# Variants of a nanobody against a bacterial helix-turn-helix domain protein

The target is a bacterial helix-turn-helix domain protein.

Target sequence: MTEFQQQFSKRLKEIRIASGLSQEEFAEAVGVAPKTVSYWENGHNAISFNKLPVMANALGIPIYKLFVFTDSLTKNSNQDIMEFLSSMTEKERLTVLAVIKAILMLK

Starting nanobody, numbered sequentially along the chain: QLQLVESGGGLVQAGGSMRLSCAASRNLNEYRMGWHRQAPGKQRELVAKIIARYTGYADSVKGRFTISRDNTKNTVYLQMNSLKVEDTAVYYCAATHIPELETYWGQGTQVTVSS

In silico complex, binder last:
Amino acid sequence: MTEFQQQFSKRLKEIRIASGLSQEEFAEAVGVAPKTVSYWENGHNAISFNKLPVMANALGIPIYKLFVFTDSLTKNSNQDIMEFLSSMTEKERLTVLAVIKAILMLK
Amino acid sequence: QLQLVESGGGLVQAGGSMRLSCAASRNLNEYRMGWHRQAPGKQRELVAKIIARYTGYADSVKGRFTISRDNTKNTVYLQMNSLKVEDTAVYYCAATHIPELETYWGQGTQVTVSS
């Protein structure tokens, strides 16, 4: 399981908890079984791109905010991104690029 | 910084009704809103929540309490009907900014239900 998959699973769980939806409530809103939500939050499954808009709507946030990983909070998002990228291997940076391309394809 | 100000609390007879209001200092887009209460000697408990079109209630108030929001006034309401002495508590408005994972609390308003 890649570092990116771990970060996304953590982010999804954090956002769901902040929204106040249980795994069961979130699963119903997205149209999946509660076990599927548990798998997503534990990093066991890739999430279909078709599910991302439904997740964002159920969570009450814009879709791109699913990908704002919050391991450390700062006011300057550009500085945060540059620091984060500098700590990655080249393989990890390619993974981040793939996610960005996926987001752009949803437009 | 989000500021929350509760109003509408006070004394009411059992079986009566009361509406609490929570005015926010900014729009409530991307916020989960909730009402909590704390009775003397008890832990603070969630009473009602609202996010997007989802509402949820504690079993003890289901069918008697209704949470709603008016986004044009940045205000959340708790309509409390068929009040019981057990509903006596300090009621707190809470707001969680979902993307930033930050929770803000009001100062609370006392609700006292007399028999």

All structures, and all gains, losses and ties in binding, are computed rather than measured.

## Mutant 1: E30Y, R32Q

Both swaps fall in the binder's CDR1, where E30 touches target P62 and forms a salt bridge with K65, and R32 lies against target S19 and G20. It would seem that the pair leaves predicted affinity lower. The mutant cannot be placed reliably; losing the salt bridge may contribute, but neither swap is isolated. The starting design remains the parent, meaning the best design so far.

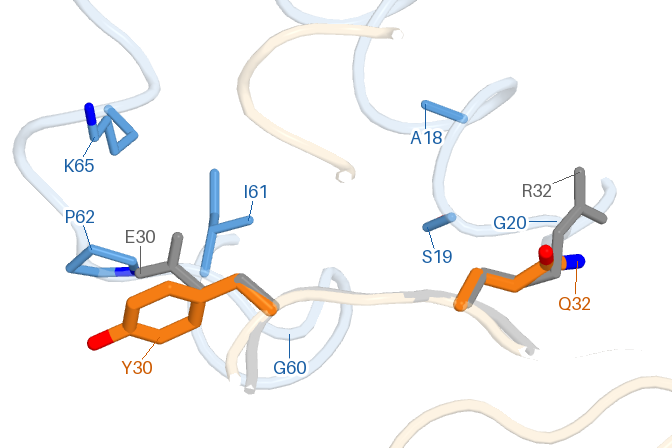
E30Y and R32Q near target S19, G20, P62 and K65, with old side chains gray, new ones orange and target residues blue. Each close-up shows one of several predicted models, with close polar atoms joined by dashes; the text goes by what most predictions agree on, which may be fewer bonds.

## Mutant 2: R32Y, L101D

These swaps replace binder R32, beside target S19 and G20, and CDR3 residue L101, which rests on target E14 and I15. Binding-wise, the variant is predicted to be severely impaired. Its pose is uncertain, but aspartate would plausibly give up nonpolar contact with I15 and repel E14.

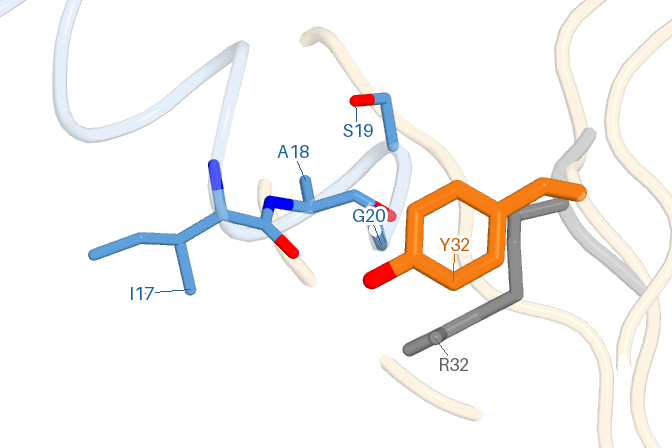
R32Y, overlaid on the parent's pose, near target A18, S19 and G20.

## Mutant 3: R32A

R32A trims the binder arginine that touches target S19 and G20 to a methyl group. This mutant outperforms the parent in predicted binding and replaces it. A32 keeps the S19 contact and loses G20. The end of this target helix may suit a small side chain better than a long, charged one that is costly to immobilize and desolvate.

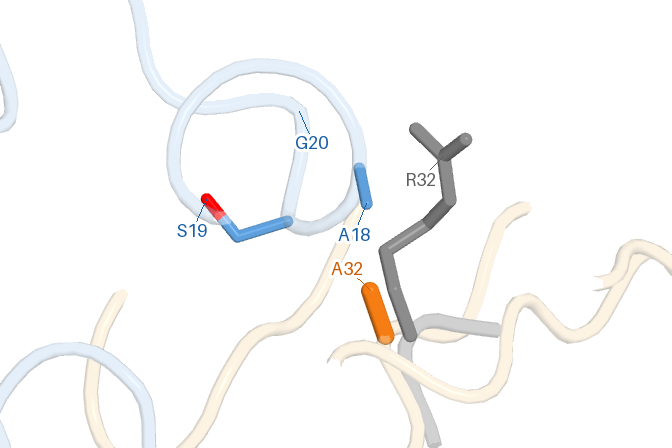
R32A beside target A18, S19 and G20.

## Mutant 4: I98Y

I98Y alters the CDR3 residue that sits among target I15, A18, S19 and I61. When introduced into the parent, it greatly impairs modelled binding. No dependable pose emerges, and a rigid, hydroxyl-tipped ring is probably a poor fit for this largely aliphatic site.

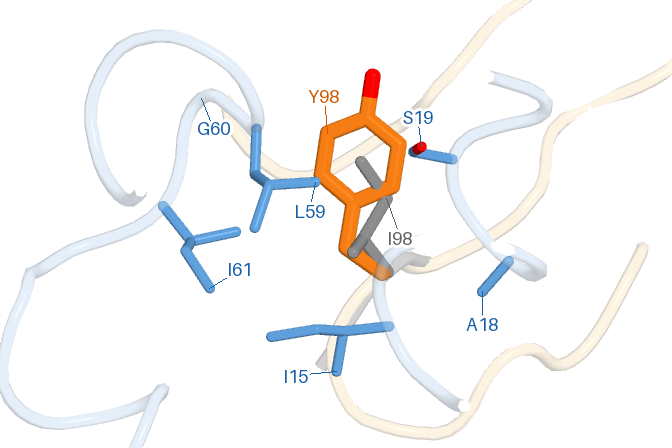
I98Y, overlaid on the parent's pose, among target I15, A18, S19 and I61.

## Mutant 5: I98V, P99V

Valines replace binder I98, which contacts target I15, A18, S19 and I61, and binder P99, which touches target I61 and K65 and hydrogen-bonds through its backbone to R11. The variant is predicted to bind worse. V99 preserves the proline's contacts, but V98 no longer reaches I61. Elsewhere, binder L101 loses target I15, while binder I51 gains target L59. A less well-filled site or a looser loop could be responsible.

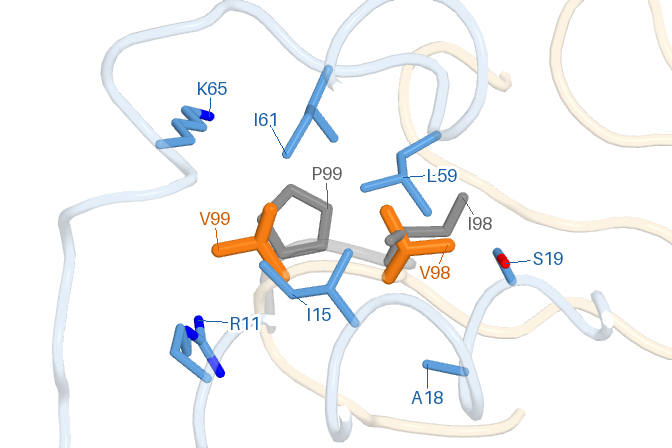
I98V and P99V with target R11, I15, I61 and K65.

## Mutant 6: Y54F

Y54F removes the hydroxyl from a CDR2 tyrosine that touches target A29 and A58 in the parent. The swap is expected to leave the complex about as stable, and it is not kept. F54 lies against target L21 and E25 instead, suggesting that the hydroxyl is dispensable and the ring has alternative resting places.

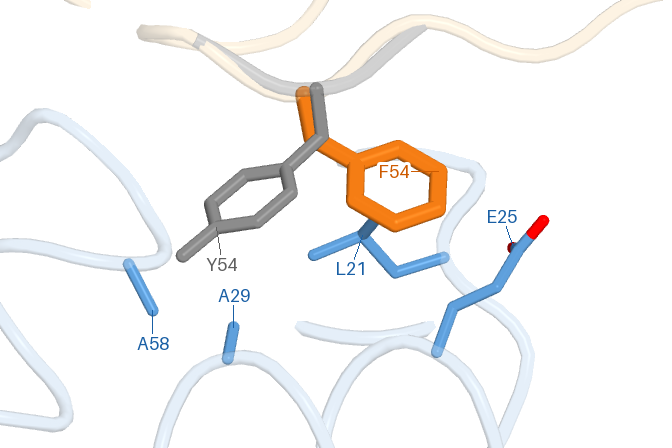
Y54F with target L21, E25, A29 and A58.

## Mutant 7: Y54R, I98L

Before these swaps, binder Y54 touches target A29 and A58, and binder I98 meets target I15, A18, S19 and I61. Together they appear to leave computed affinity higher, and both pass into the new parent. R54 retains only A29, whereas L98 keeps the isoleucine's partners and adds target L59. Leucine branches farther from the backbone and may fill the site better, although this pair alone cannot assign the credit.

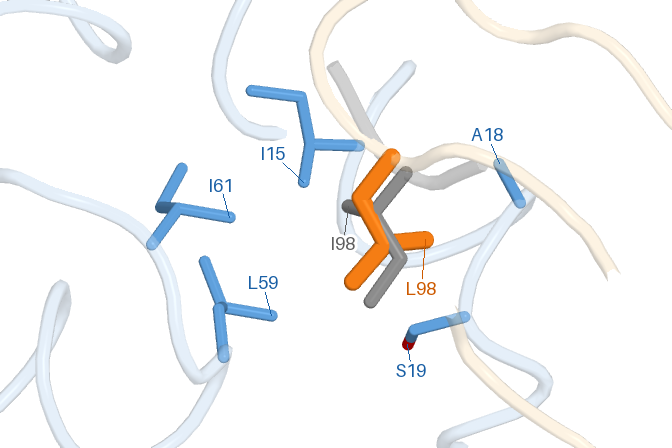
I98L among target I15, A18, S19, L59 and I61.

## Mutant 8: T96M, P99W

These swaps enlarge CDR3 residues T96, which touches target A18, and P99, which engages target R11, I61 and K65. In modelled binding, the variant is heavily impaired. Its placement is unresolved. The added bulk may crowd the interface, and removing proline may alter the loop's shape.

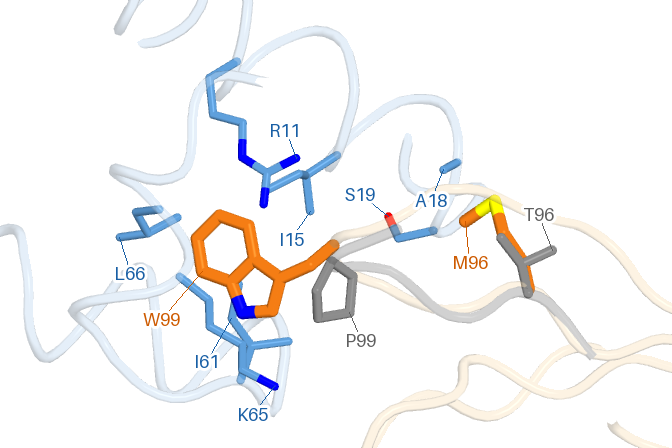
T96M and P99W, overlaid on the parent's pose, near target R11, A18, I61 and K65.

## Mutant 9: L98R, P99S

Arginine replaces binder L98, nestled among target I15, A18, S19, L59 and I61, and serine replaces binder P99, next to target R11, I61 and K65. This mutant falls far below the parent in predicted binding. It has no trustworthy pose, but burying a charge among nonpolar residues is likely to be costly, and serine lacks proline's rigidity.

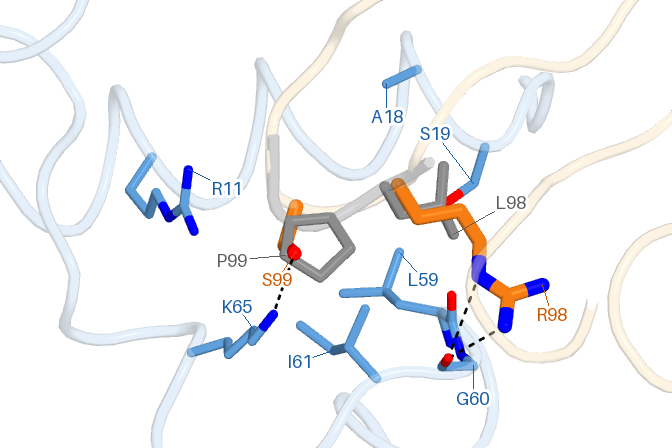
L98R and P99S with target R11, L59, I61 and K65.

## Mutant 10: A52L

A52L lengthens a CDR2 residue that only grazes target N57, A58 and G60. Introduced alone, it sharply impairs predicted binding. The new contacts cannot be assigned. Alanine's light contact need not imply a cavity to fill, and a branched, nonpolar side chain may sit badly against N57 and the nearby target backbone.

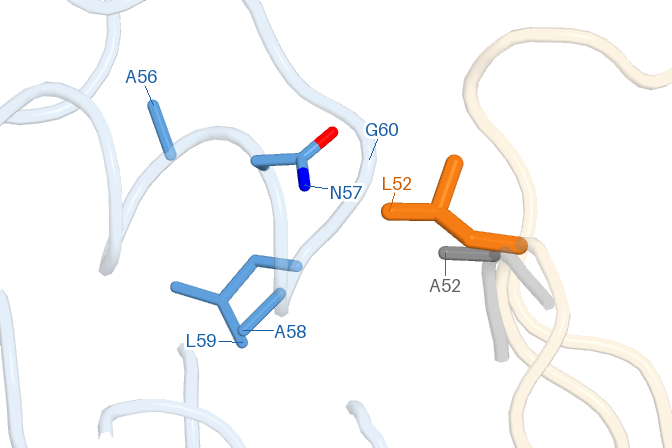
A52L, overlaid on the parent's pose, near target N57, A58 and G60.

## Mutant 11: I51M, L98Y

The swaps affect CDR2 residue I51, which contacts target S19, L21 and L59, and binder L98, which shares S19 and L59 and also meets target I15, A18 and I61. The variant is computed to bind far worse. No reliable arrangement is found. Tyrosine could account for the loss, given mutant 4, so the effect of methionine remains unknown.

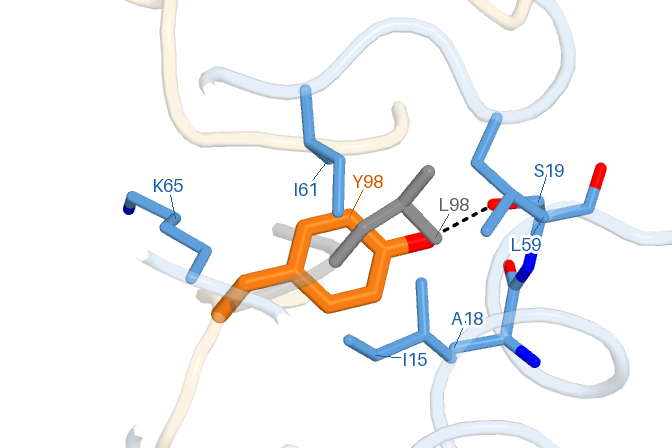
L98Y among target I15, A18, S19, L59 and I61.

## Mutant 12: R53G, R54Y

Two CDR2 arginines are replaced: R53, which brushes target N57, and R54, which touches target A29. The swaps are expected to weaken the complex greatly. G53 makes no lasting contact, Y54 meets target L21 and hydrogen-bonds to E25, and binder L98 loses target I61. These contacts hardly explain so large a drop; glycine may loosen CDR2, or the lost positive charge may matter.

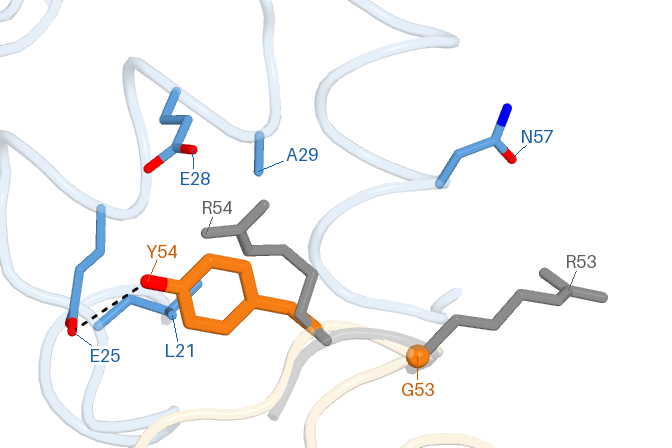
R53G and R54Y with target L21, E25, A29 and N57.

## Mutant 13: L98I

L98I restores the binder's original isoleucine where leucine touches target I15, A18, S19, L59 and I61. It would seem to leave predicted affinity lower, so the parent keeps leucine. I98 holds every partner except L59. Because the two residues are isomers, this single swap points to shape rather than size, and supports a role for leucine in the gain of mutant 7.

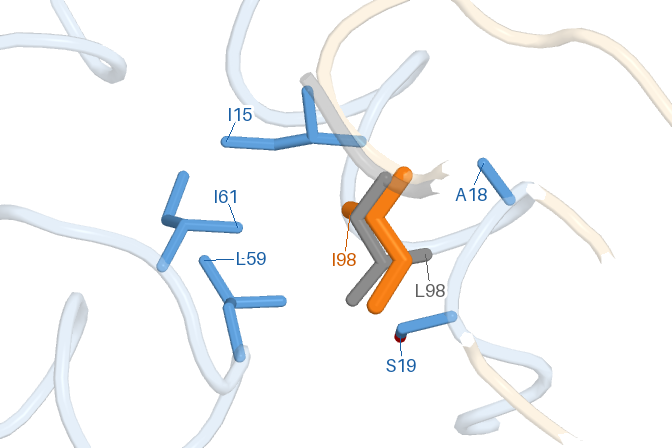
L98I among target I15, A18, S19, L59 and I61.

## Mutant 14: T96I, L98N

Isoleucine replaces binder T96, beside target A18, and asparagine replaces binder L98 in the site lined by target I15, L59 and I61. Binding-wise, the variant is predicted to be much impaired. Its pose is undetermined. Asparagine is close to leucine in size, so burying its polar amide is a plausible cause, though T96I may contribute.

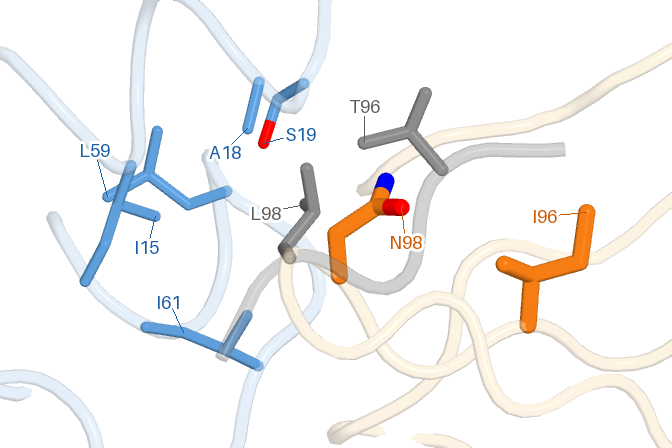
T96I and L98N with target I15, A18, L59 and I61.

## Mutant 15: I51V, R54Y

In the parent's CDR2, I51 touches target S19, L21 and L59, and R54 touches target A29. Carrying I51V and R54Y, the binder outperforms the parent in modelled binding and succeeds it. V51 keeps the same partners with a smaller side chain, while Y54 spreads across target L21, E25, E28 and A29. The broader ring contact may help, and valine may let it settle, but neither swap is tested alone.

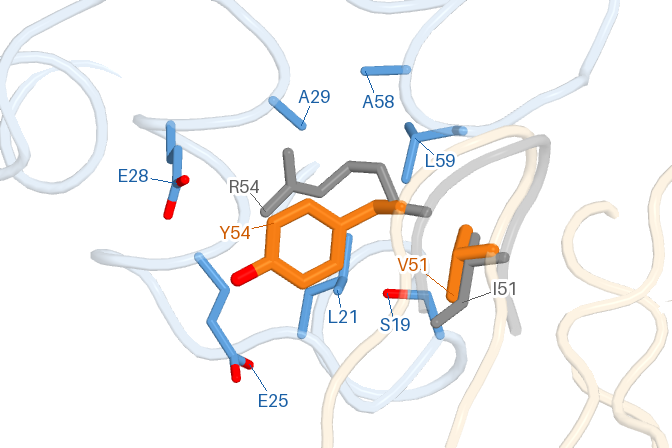
I51V and R54Y with target S19, L21, E25, E28, A29 and L59.

## Mutant 16: A52H, Y54H

Histidines replace binder A52, which skims target N57 through G60, and binder Y54, which covers target L21, E25, E28 and A29. Introduced together, they impair predicted binding. H52 hydrogen-bonds to N57 and touches G60, but H54 retains only A29. The lost tyrosine contacts may outweigh the new bond, or enlarging position 52 may carry its own cost.

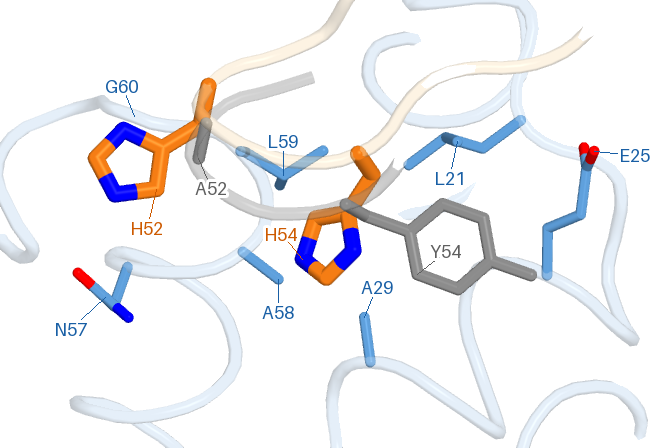
A52H and Y54H with target L21, E25, A29, N57 and G60.

## Mutant 17: L98Y

L98Y replaces the binder leucine that, in this parent, contacts target I15, A18, S19 and L59. The variant is predicted to bind much worse. Y98 reaches target I61 and hydrogen-bonds to the L59 backbone, but leaves I15. Binder E30, K49 and V51 lose their packing against target P62, G20 and L59, respectively, although binder Y54 gains hydrogen bonds to the backbone of target E25 and A29. The ring seems to shift the whole interface at a cost that the new bonds do not repay.

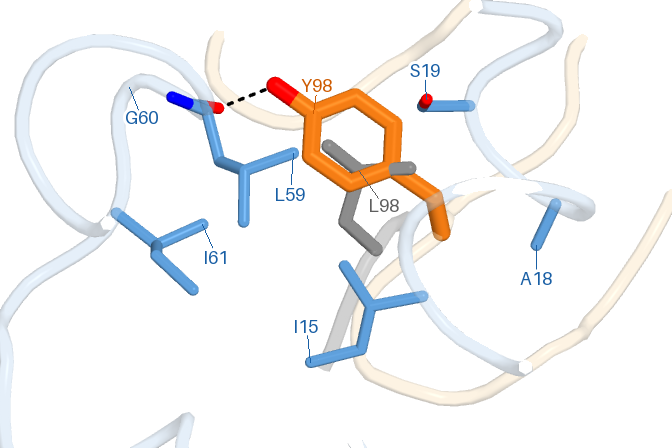
L98Y among target I15, A18, S19, L59 and I61.

## Mutant 18: E30N, P99A

These swaps replace binder E30, which touches target I61 and P62 and pairs with the charge of K65, and binder P99, which engages target R11, I61 and K65. They are expected to weaken the complex substantially. No credible pose results. Losing the salt bridge and the proline ring together probably undermines the hold around K65.

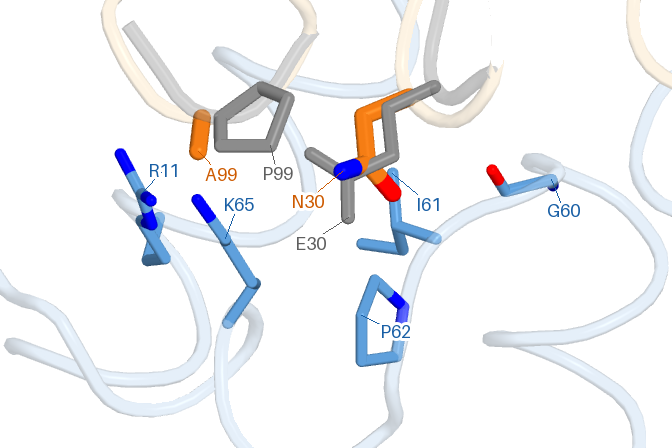
E30N and P99A with target R11, I61, P62 and K65.

## Mutant 19: L98W, L101Y

Aromatic residues replace two CDR3 leucines: L98, against target I15, A18, S19 and L59, and L101, against target E14 and I15. The pair appears to leave computed affinity far lower. The bound geometry is unclear, but tryptophan probably overfills a site that already disfavors tyrosine. The effect of L101Y cannot be separated.

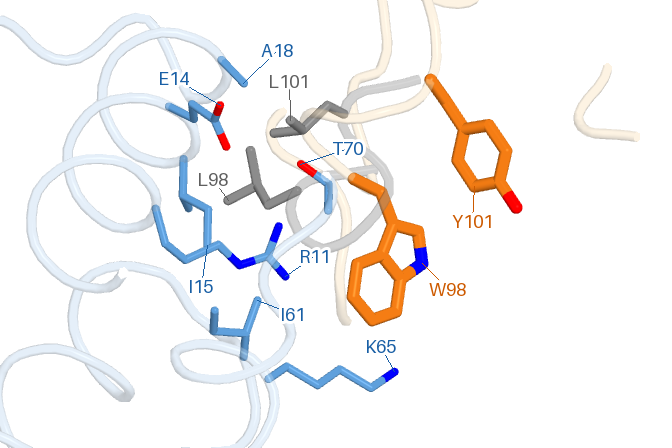
L98W and L101Y, overlaid on the parent's pose, near target E14, I15, A18 and I61.

## The best design and what the target favors

Mutant 15 is the best of the series and is predicted to bind far better than the start, with a confidently modelled interface. It carries R32A, I51V and I98L, with position 54 back at its original tyrosine.

Final sequence: QLQLVESGGGLVQAGGSMRLSCAASRNLNEYAMGWHRQAPGKQRELVAKIVARYTGYADSVKGRFTISRDNTKNTVYLQMNSLKVEDTAVYYCAATHLPELETYWGQGTQVTVSS

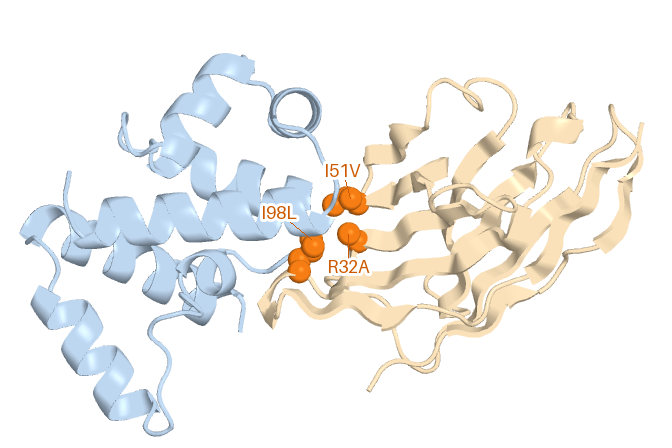
The final complex, with the target pale blue, the binder pale orange and side chains that differ from the start as orange spheres.

The predictions favor a medium-sized aliphatic side chain at binder position 98, facing target I15, A18, S19 and L59, with leucine ahead of isoleucine. Nearby they favor compact residues: alanine at 32, against target S19, and valine at 51, at least alongside Y54. That ring covers target L21, E25, E28 and A29, and its hydroxyl appears dispensable in an earlier parent.

The best design also keeps salt bridges from binder E30 and K49 to target K65 and E25, respectively. In CDR3, T96 meets target A18, P99 engages target R11, I61 and K65, and L101 lies on target E14 and I15. The case for these residues is less direct, since K49 is never varied and the others change only in pairs.

The clearest swaps to avoid are tyrosine at binder position 98 and leucine at 52. Pairs that put a charged, polar or larger aromatic residue at 98, replace P99 or place glycine at 53 also fare poorly. Overall, the predictions favor a close nonpolar fit over extra bulk, even when that bulk brings new hydrogen bonds.